Designing an antibody Fv against a bacterial cupin type-2 domain-containing protein

The target was a bacterial cupin type-2 domain-containing protein, or possibly one domain of it: MQFSCQEVNHCMIHFNDSERPFKEGDCGPKYLGSDSHSEWGVLVLKPGQGSRLYGRHFHKVVAETFYILEGSVHFWIEGKEFEGRVGDIVTVEPHEKHWLENRGDGDFRAVFIKVPFDPTDRHPF

The starting Fv, numbered sequentially along each chain, with H: and L: distinguishing its heavy and light residues from the unprefixed target residues, was: VH: EVQLVESGGGLVQPGGSLRLSCAASGFTIGRLFMHWVRQAPGKGLEWVARIMPAGNIKRYADSVKGRFTISADTSKNTAYLQMNSLRAEDTAVYYCARDFFNPVTGEFGIAYWGQGTLVTVSS VL: DIQMTQSPSSLSASVGDRVTITCRASQDLGGDFKDFFAWYQQKPGKAPKLLIYWATKLQSGVPSRFSGSGSGTDFTLTISSLQPEDFATYYCQQRTYDKETFGQGTKVEIK

A model of the two together, with the target as the first chain:
Amino acid sequence: MQFSCQEVNHCMIHFNDSERPFKEGDCGPKYLGSDSHSEWGVLVLKPGQGSRLYGRHFHKVVAETFYILEGSVHFWIEGKEFEGRVGDIVTVEPHEKHWLENRGDGDFRAVFIKVPFDPTDRHPF
Amino acid sequence: EVQLVESGGGLVQPGGSLRLSCAASGFTIGRLFMHWVRQAPGKGLEWVARIMPAGNIKRYADSVKGRFTISADTSKNTAYLQMNSLRAEDTAVYYCARDFFNPVTGEFGIAYWGQGTLVTVSS
Amino acid sequence: DIQMTQSPSSLSASVGDRVTITCRASQDLGGDFKDFFAWYQQKPGKAPKLLIYWATKLQSGVPSRFSGSGSGTDFTLTISSLQPEDFATYYCQQRTYDKETFGQGTKVEIK
Repeated sequence: MQFSCQEVNHCMIHFNDSERPFKEGDCGPKYLGSDSHSEWGVLVLKPGQGSRLYGRHFHKVVAETFYILEGSVHFWIEGKEFEGRVGDIVTVEPHEKHWLENRGDGDFRAVFIKVPFDPTDRHPF
Repeated sequence: EVQLVESGGGLVQPGGSLRLSCAASGFTIGRLFMHWVRQAPGKGLEWVARIMPAGNIKRYADSVKGRFTISADTSKNTAYLQMNSLRAEDTAVYYCARDFFNPVTGEFGIAYWGQGTLVTVSS
Repeated sequence: DIQMTQSPSSLSASVGDRVTITCRASQDLGGDFKDFFAWYQQKPGKAPKLLIYWATKLQSGVPSRFSGSGSGTDFTLTISSLQPEDFATYYCQQRTYDKETFGQGTKVEIK
């Protein structure tokens, strides 16, 4: 018996994130799931990597939450700067300009969660 | 198999109104953008409007803002374009289109297109 | 507003030729925003067909002779060996939160 859930939108999903590619290369964002209300994945930054030069942006409607699982990262959010560490929760609200940079000597890893779902809602500054 | 079928085009006088419909099959509207794109005779493509039905998030080209309204009825799996205060320059074939979404990579692109419906605005 | 300028506006080429079409955006959104660029093919009387999304990604069912490249403001569609079925008009597109903008089109004629 063949099982298909494509048309009903209520199928269980199970995989390991190692089975999925990064958006580009072997680091940066890896999108792992979405529904009509949200999208999520993992962000991996190697030492020295970040969005300070080429990924500075804000969202007009999307709030983005990071949950830090490994390493540390420098946050810049609307002129406030701080270091995020394992266990920290950081939510960037709509219209808050932001960038991140891994200034540590090990990999940084976090879950990111974006609400609502709008993959076009990125505005450079 | 994904299909988009436009209807509601026709001949209308300047200042008139028309409502276009885009019936979708092979997928459920609501997850990602539905679009209207038009093409005047002998001209290029011009994006008109898009909607993400789940959030009721709508965007319009400047040339139609205030005159056209995009909407969706998820229970009928149909998107609409209400066109008011029509002008001669609105004469075009109107295409309905939809983004695909790749849940593995987060990739998206406007891969699904209807065959279009002709709107002629002429006295 | 963002303008998309394609070059050339038209060209004629022989079967087997390498064809290059360029598209210039009026605004550089940075490297992270190339996922907002796409290329389309349209044959007379037909709906557009997506060829390339995210500047470089080949859409399912599109022959591998098509490729996209570029970053910043300059993007290129290449057909490595032109085939008779490639007679069409090609459009680039930039997508943003507020708007979707198409280039003016490039008509490819086969001699």

All the structures and binding changes described here were computed predictions, and none was observed in an experiment.

Design 1. Scoring of H:L32G with H:G106R placed the pair above the starting sequence in predicted binding. H:Gly106 had only grazed Tyr31, whereas the arginine lay against Lys23 and Tyr31 and formed a salt bridge with Glu39, despite the like charge of Lys114 nearby. Removing H:Leu32 gave up packing on Phe117 and Pro119, and the pose shifted, shedding some other contacts. The salt bridge plausibly outweighed those costs, although neither swap was tested alone. Both were carried forward into the parent sequence, the best design so far.

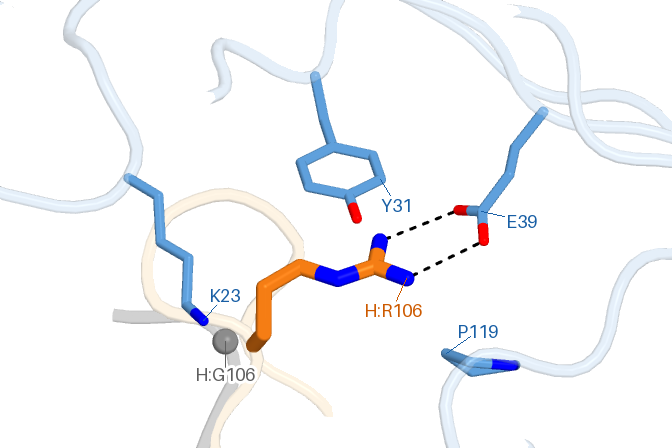
H:G106R is shown with the old binder laid onto the new pose, the old side chain gray, the new one orange, and target residues Lys23, Tyr31, Glu39 and Pro119 blue. Dashes in these pictures mark polar contacts in a single prediction; a bond that most other predictions lack is treated as absent in the text.

Design 2. Following H:A54T, H:R106M and H:F108L, predicted binding was reduced. In the parent sequence, H:Ala54 had rested on Ser36 and H:Phe108 on Thr120. The variant could not be placed reliably, so its contacts were unknown, but uncharged methionine could not have kept the salt bridge to Glu39.

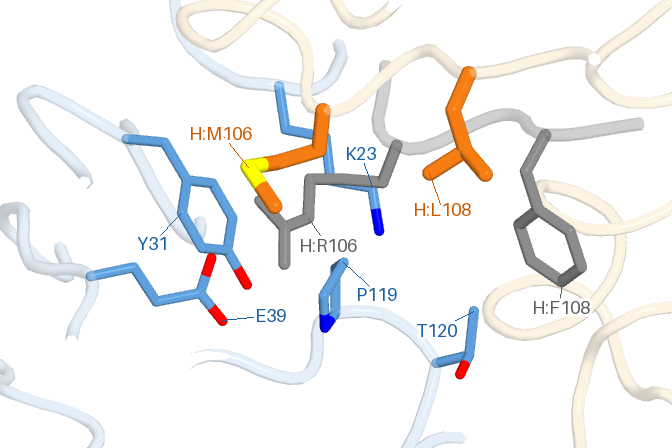
H:R106M and H:F108L are shown with target residues Lys23, Tyr31, Glu39 and Thr120.

Design 3. The computed binding call for H:F101Y, L:D32N and L:Y97W was a loss. H:Phe101 had packed against Pro119 and L:Tyr97 against Lys60 and His123, while L:Asp32 only brushed Arg122 and Pro124. No dependable pose emerged. The enlarged aromatic side chains may have fitted poorly, or the lost negative charge near Arg122 may have mattered.

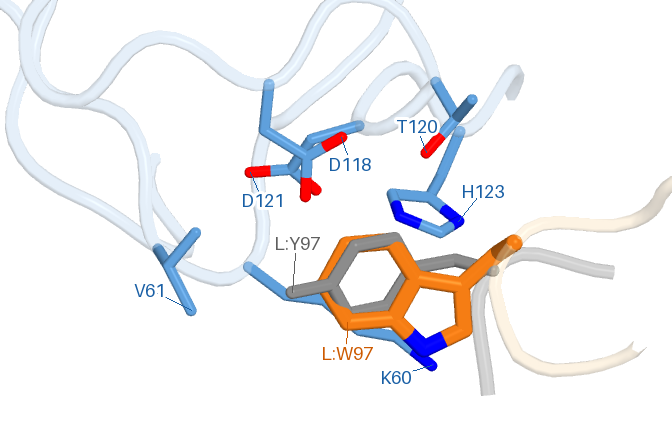
L:Y97W is shown among target residues Lys60, Val61, Asp121 and His123.

Design 4. Scoring of H:G55E, H:V104L and L:Y97I put predicted binding far below that of the parent sequence. H:Gly55 had sat just within reach of Ser36, and H:Val104 had rested on Pro21. The new contacts were uncertain, but branched isoleucine may have been a poor substitute for the flat L:Tyr97 ring against Lys60 and His123.

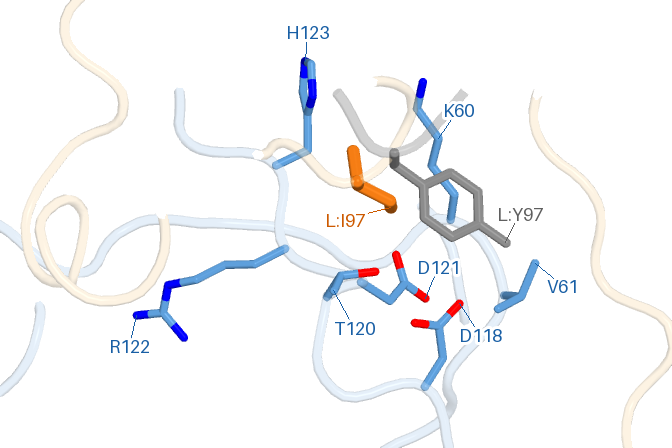
L:Y97I is shown with target residues Lys60, Val61, Arg122 and His123.

Design 5. Following H:G55D, H:V104H and L:Y97H, modelled binding was sharply reduced. Keeping a ring at L:97 did not rescue this combination, which again had no trustworthy pose. Like the previous design, it replaced H:Gly55 with an acid, raising the possibility that this loop needed glycine's small size or backbone freedom.

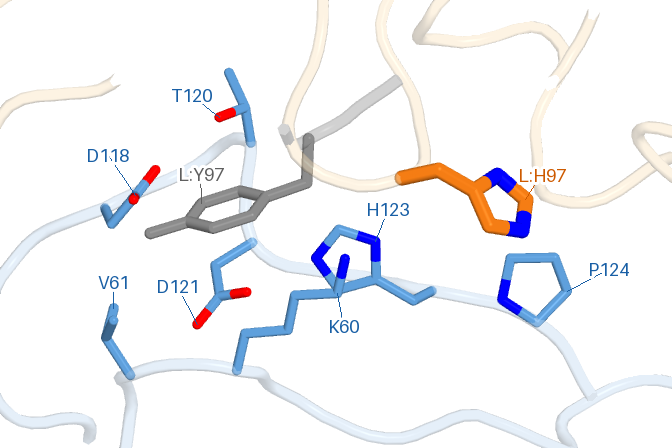
L:Y97H is shown with target residues Lys60, Asp118, His123 and Pro124.

Design 6. For H:R59A, H:V104S and L:D98N, the predicted binding call was a loss. L:Asp98 had formed a salt bridge with Lys60, which neutral asparagine merely skimmed. Serine gave up the valine's packing on Pro21, and alanine lost the arginine's faint touch on Val61. Elsewhere L:Asp35 gained a salt bridge with Lys23 as H:Arg106 lost its packing there. The new contacts apparently did not repay those removed.

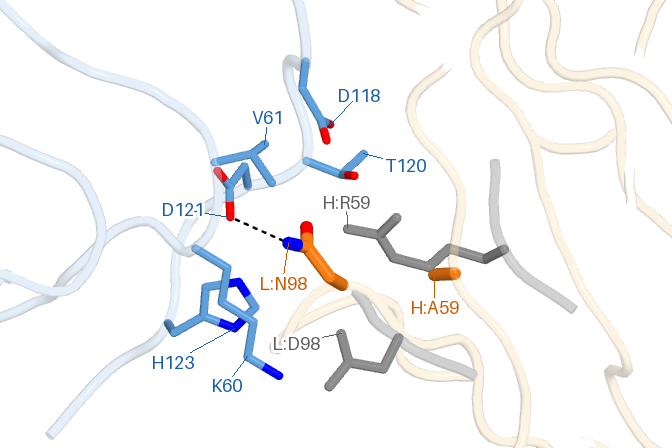
L:D98N and H:R59A are shown with target residues Lys60, Val61 and Asp118.

Design 7. Scoring placed H:F33L with H:G55F far below the parent sequence in expected binding. The H:Phe33 ring had lain against Thr120, and the variant yielded no convincing pose. Losing that ring could have hurt, as could putting a bulky one in place of the glycine beside Ser36.

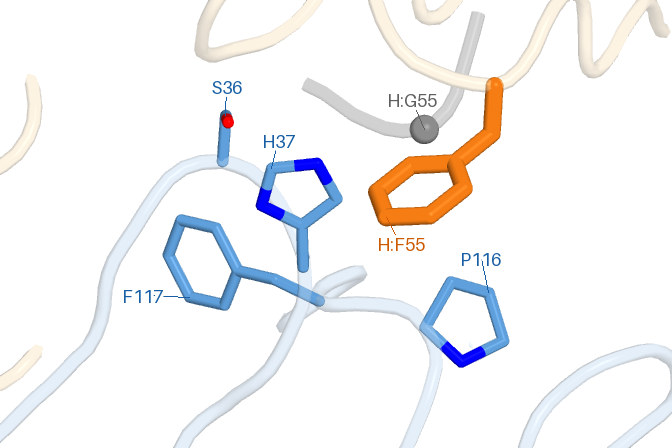
H:G55F is shown with target residues Ser36, His37, Pro116 and Phe117.

Design 8. Following H:M52W and H:V104Y, predicted binding was essentially unaltered. Tryptophan kept the methionine's contact with Phe117 and extended to Pro119. Tyrosine stayed on Pro21 and added packing and a hydrogen bond with Arg20. H:Arg59 also gained a salt bridge to Asp118, but H:Phe101 left Pro119 and H:Arg31 left the target's Asp35. Gains and losses may have cancelled, and the parent sequence was retained.

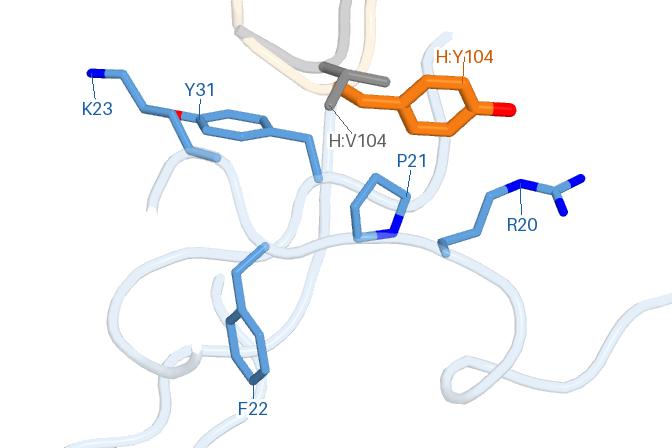
H:V104Y is shown with target residues Arg20, Pro21, Phe22 and Lys23.

Design 9. The modelled binding call for H:R50Q, H:M52V and H:I57L was a loss. These CDR-H2 residues had respectively brushed Thr120, packed against Phe117 and rested on Pro116. Valine may have been too short to reach Phe117, although without a reliable pose the cause remained open.

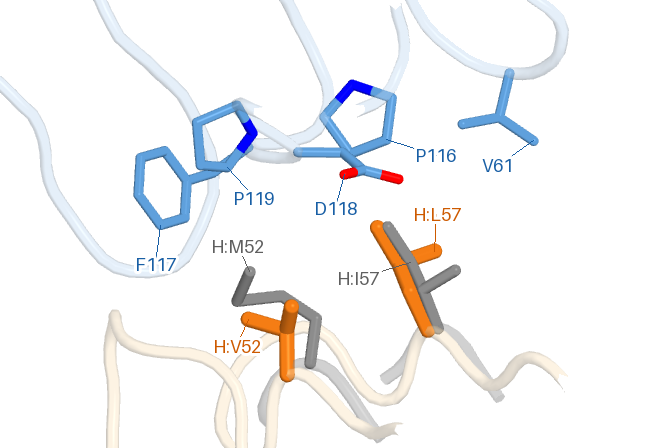
H:I57L and H:M52V are shown with target residues Pro116, Phe117, Asp118 and Pro119.

Design 10. Scoring of H:P103M with H:R106F left predicted binding far below that of the parent sequence. H:Pro103 had scarcely touched Tyr31, though its ring may have shaped the loop. The new arrangement was unresolved, but phenylalanine at H:106, like methionine earlier, offered a hydrophobic surface with no charge to pair with Glu39.

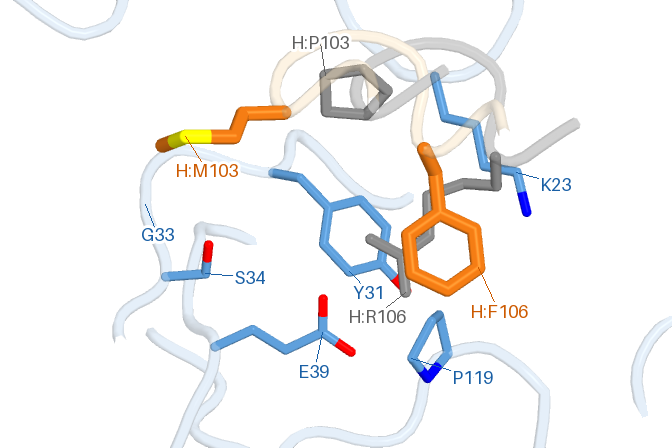
H:R106F and H:P103M are shown with target residues Lys23, Tyr31, Ser34 and Glu39.

Design 11. Following H:F33Y, H:G55F and H:P103T, computed binding fell steeply. The swaps added a hydroxyl to the ring that had met Thr120, put bulk beside Ser36 and removed the proline near Tyr31. No credible pose resulted. Every design replacing H:Gly55 had fared much worse, which cast suspicion on that position, although it was never changed alone.

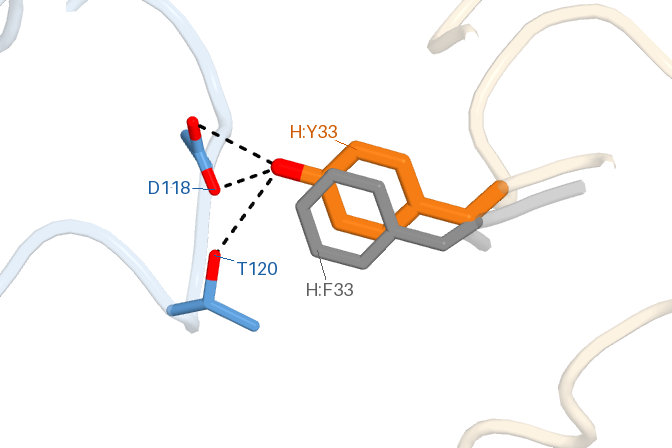
H:F33Y is shown with target residues Asp118 and Thr120.

Design 12. The predicted binding call for H:R50G, H:V104L and H:R106K was a loss. Lysine preserved the Glu39 salt bridge and the packing on Lys23 and Tyr31, and also reached Pro119. Leucine met Arg20 where valine had met Pro21. Glycine erased the light touch of H:Arg50 on Thr120, and H:Phe33 came off that threonine too. Loosening around Thr120 was thus a plausible cause, despite a new salt bridge from H:Arg59 to Asp118.

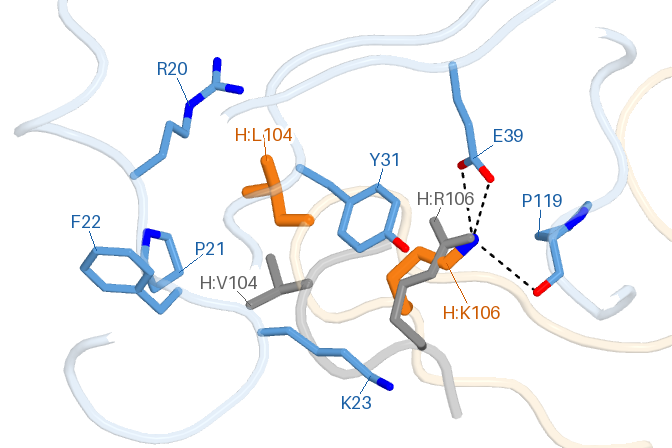
H:R106K and H:V104L are shown with target residues Arg20, Pro21, Tyr31 and Glu39.

Design 13. Scoring of H:R50M, H:R106L and H:F108W put the design far below the parent sequence in modelled binding. Leucine could not pair with Glu39, and the other swaps both altered side chains that had bordered Thr120. With no secure pose, the effects on these patches could not be separated.

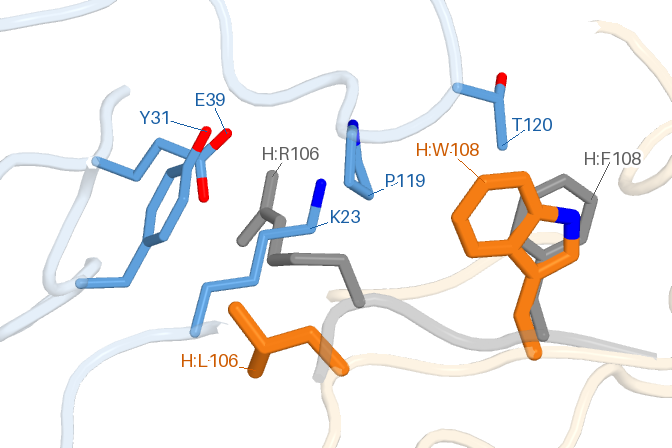
H:R106L and H:F108W are laid onto the earlier design's pose beside target residues Tyr31, Glu39 and Thr120.

Design 14. Following H:P103E, L:F36W and L:D98F, predicted binding was enhanced. L:Phe98 surrendered the aspartate's salt bridge but packed against Lys60, Asp121 and His123. Asparagine had only skimmed this patch, so a broad ring seemed better able to make up for the missing charge. L:Trp36 settled on Thr120, whereas phenylalanine had just grazed Arg122, and H:Glu103 made only glancing contact with Tyr31 and Ser34. Elsewhere H:Arg50 packed against Thr120 and H:Arg59 paired with Asp118. All three swaps entered the parent sequence, their separate contributions unknown.

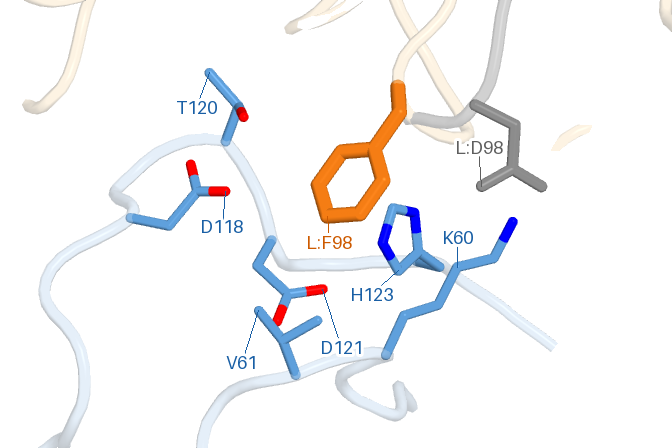
L:D98F is shown with target residues Lys60, Val61, Asp121 and His123.

Design 15. The computed binding call for H:M52W, H:E103P and L:W36R was a gain. Where L:Trp36 had packed against Thr120, arginine hydrogen-bonded to the backbone of Thr120 and Arg122, a natural role for a long side chain that can donate to carbonyl oxygens. H:Trp52 covered Phe117 and Pro119, as methionine by then did, and the restored H:Pro103 lightly touched Tyr31. L:Tyr97 gained contacts with Phe58 and Lys60, while H:Arg31 lost its hold on Ser34 and Phe117. The backbone bonds offered a plausible but unproven explanation, and this design became the parent sequence.

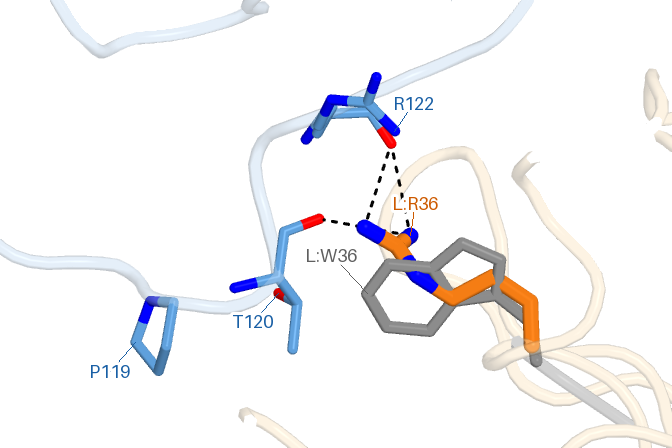
L:W36R is shown with target residues Pro119, Thr120 and Arg122.

Design 16. Scoring of H:F33D with H:R106E placed expected binding far below that of the parent sequence. A small acid replaced the ring on Thr120, and the partner of Glu39 had its charge reversed. Repulsion and lost packing were likely causes, though there was no dependable pose to confirm either.

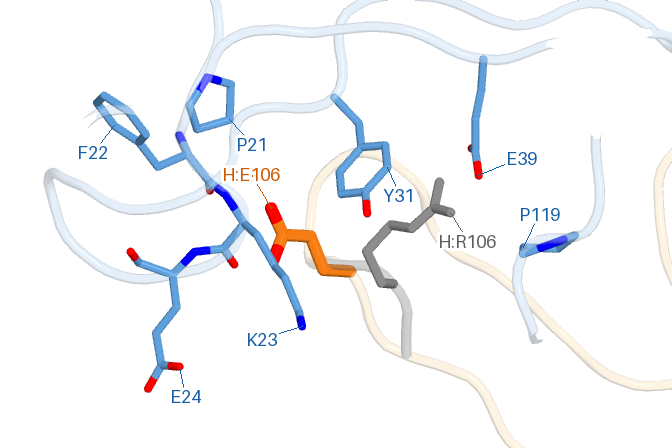
H:R106E is laid onto the earlier design's pose beside target residues Lys23, Glu24, Tyr31 and Glu39.

Design 17. Following H:V104Y and L:G31P, predicted binding was enhanced. Tyrosine again added packing and a hydrogen bond with Arg20 while keeping Pro21. L:Gly31 had made no lasting contact, but proline rested against Tyr54 and may also have stiffened CDR-L1. The salt bridge with Arg122 passed from L:Asp32 to L:Asp35, and L:Tyr97 lost its backbone hydrogen bond to Lys60. Since H:V104Y had been part of a neutral pair in design 8, the gain could have reflected the proline, the changed background or both. Both swaps were kept.

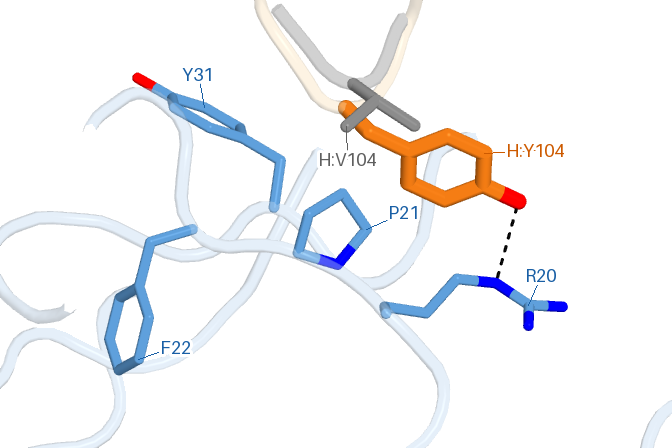
H:V104Y is shown with target residues Arg20, Pro21, Phe22 and Tyr31.

Design 17 was the best overall, with predicted binding far better than at the start and a confidently modelled interface. It carried H:L32G, H:M52W, H:V104Y, H:G106R, L:G31P, L:F36R and L:D98F, giving this sequence: VH: EVQLVESGGGLVQPGGSLRLSCAASGFTIGRGFMHWVRQAPGKGLEWVARIWPAGNIKRYADSVKGRFTISADTSKNTAYLQMNSLRAEDTAVYYCARDFFNPYTREFGIAYWGQGTLVTVSS VL: DIQMTQSPSSLSASVGDRVTITCRASQDLGPDFKDRFAWYQQKPGKAPKLLIYWATKLQSGVPSRFSGSGSGTDFTLTISSLQPEDFATYYCQQRTYFKETFGQGTKVEIK

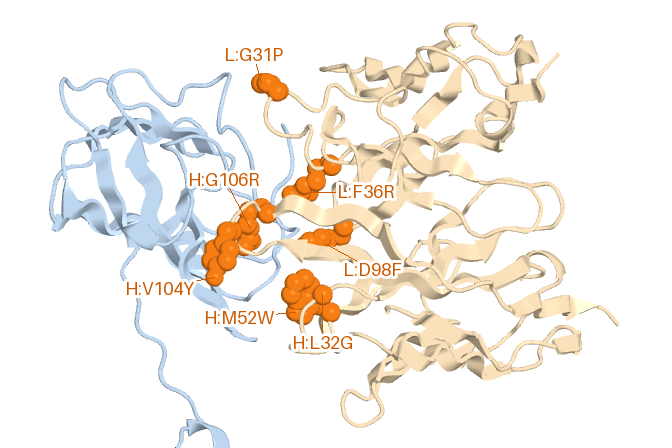
The whole final complex is shown with the target pale blue, the binder pale orange and the side chains that differ from the start as orange spheres.

So what did this target want from a binder? The predictions favored a close grip on the loop from Phe117 to Pro124. Aromatic side chains at H:33, H:52, H:101 and H:108 covered Phe117, Pro119 and Thr120, while those at L:33, L:97 and L:98 gathered around His123, the last two also meeting Lys60. Polar partners completed the grip: H:Arg50 for Thr120, H:Arg59 for Asp118, L:Asp35 for Arg122 and L:Arg36 for the loop's backbone.

Beyond that loop, the predictions favored a long, positively charged side chain at H:106, able to lie along Tyr31 and pair with Glu39. The best combination also had a hydrogen-bonding aromatic at H:104 for Arg20 and Pro21, and a proline at L:31 for Tyr54.

They disfavored designs that put a hydrophobic or acidic residue at H:106, gave H:Gly55 a side chain, or replaced H:Phe33, H:Arg50 or L:Tyr97. Because every design changed several residues together, these preferences were firmer for the combinations than for any single swap.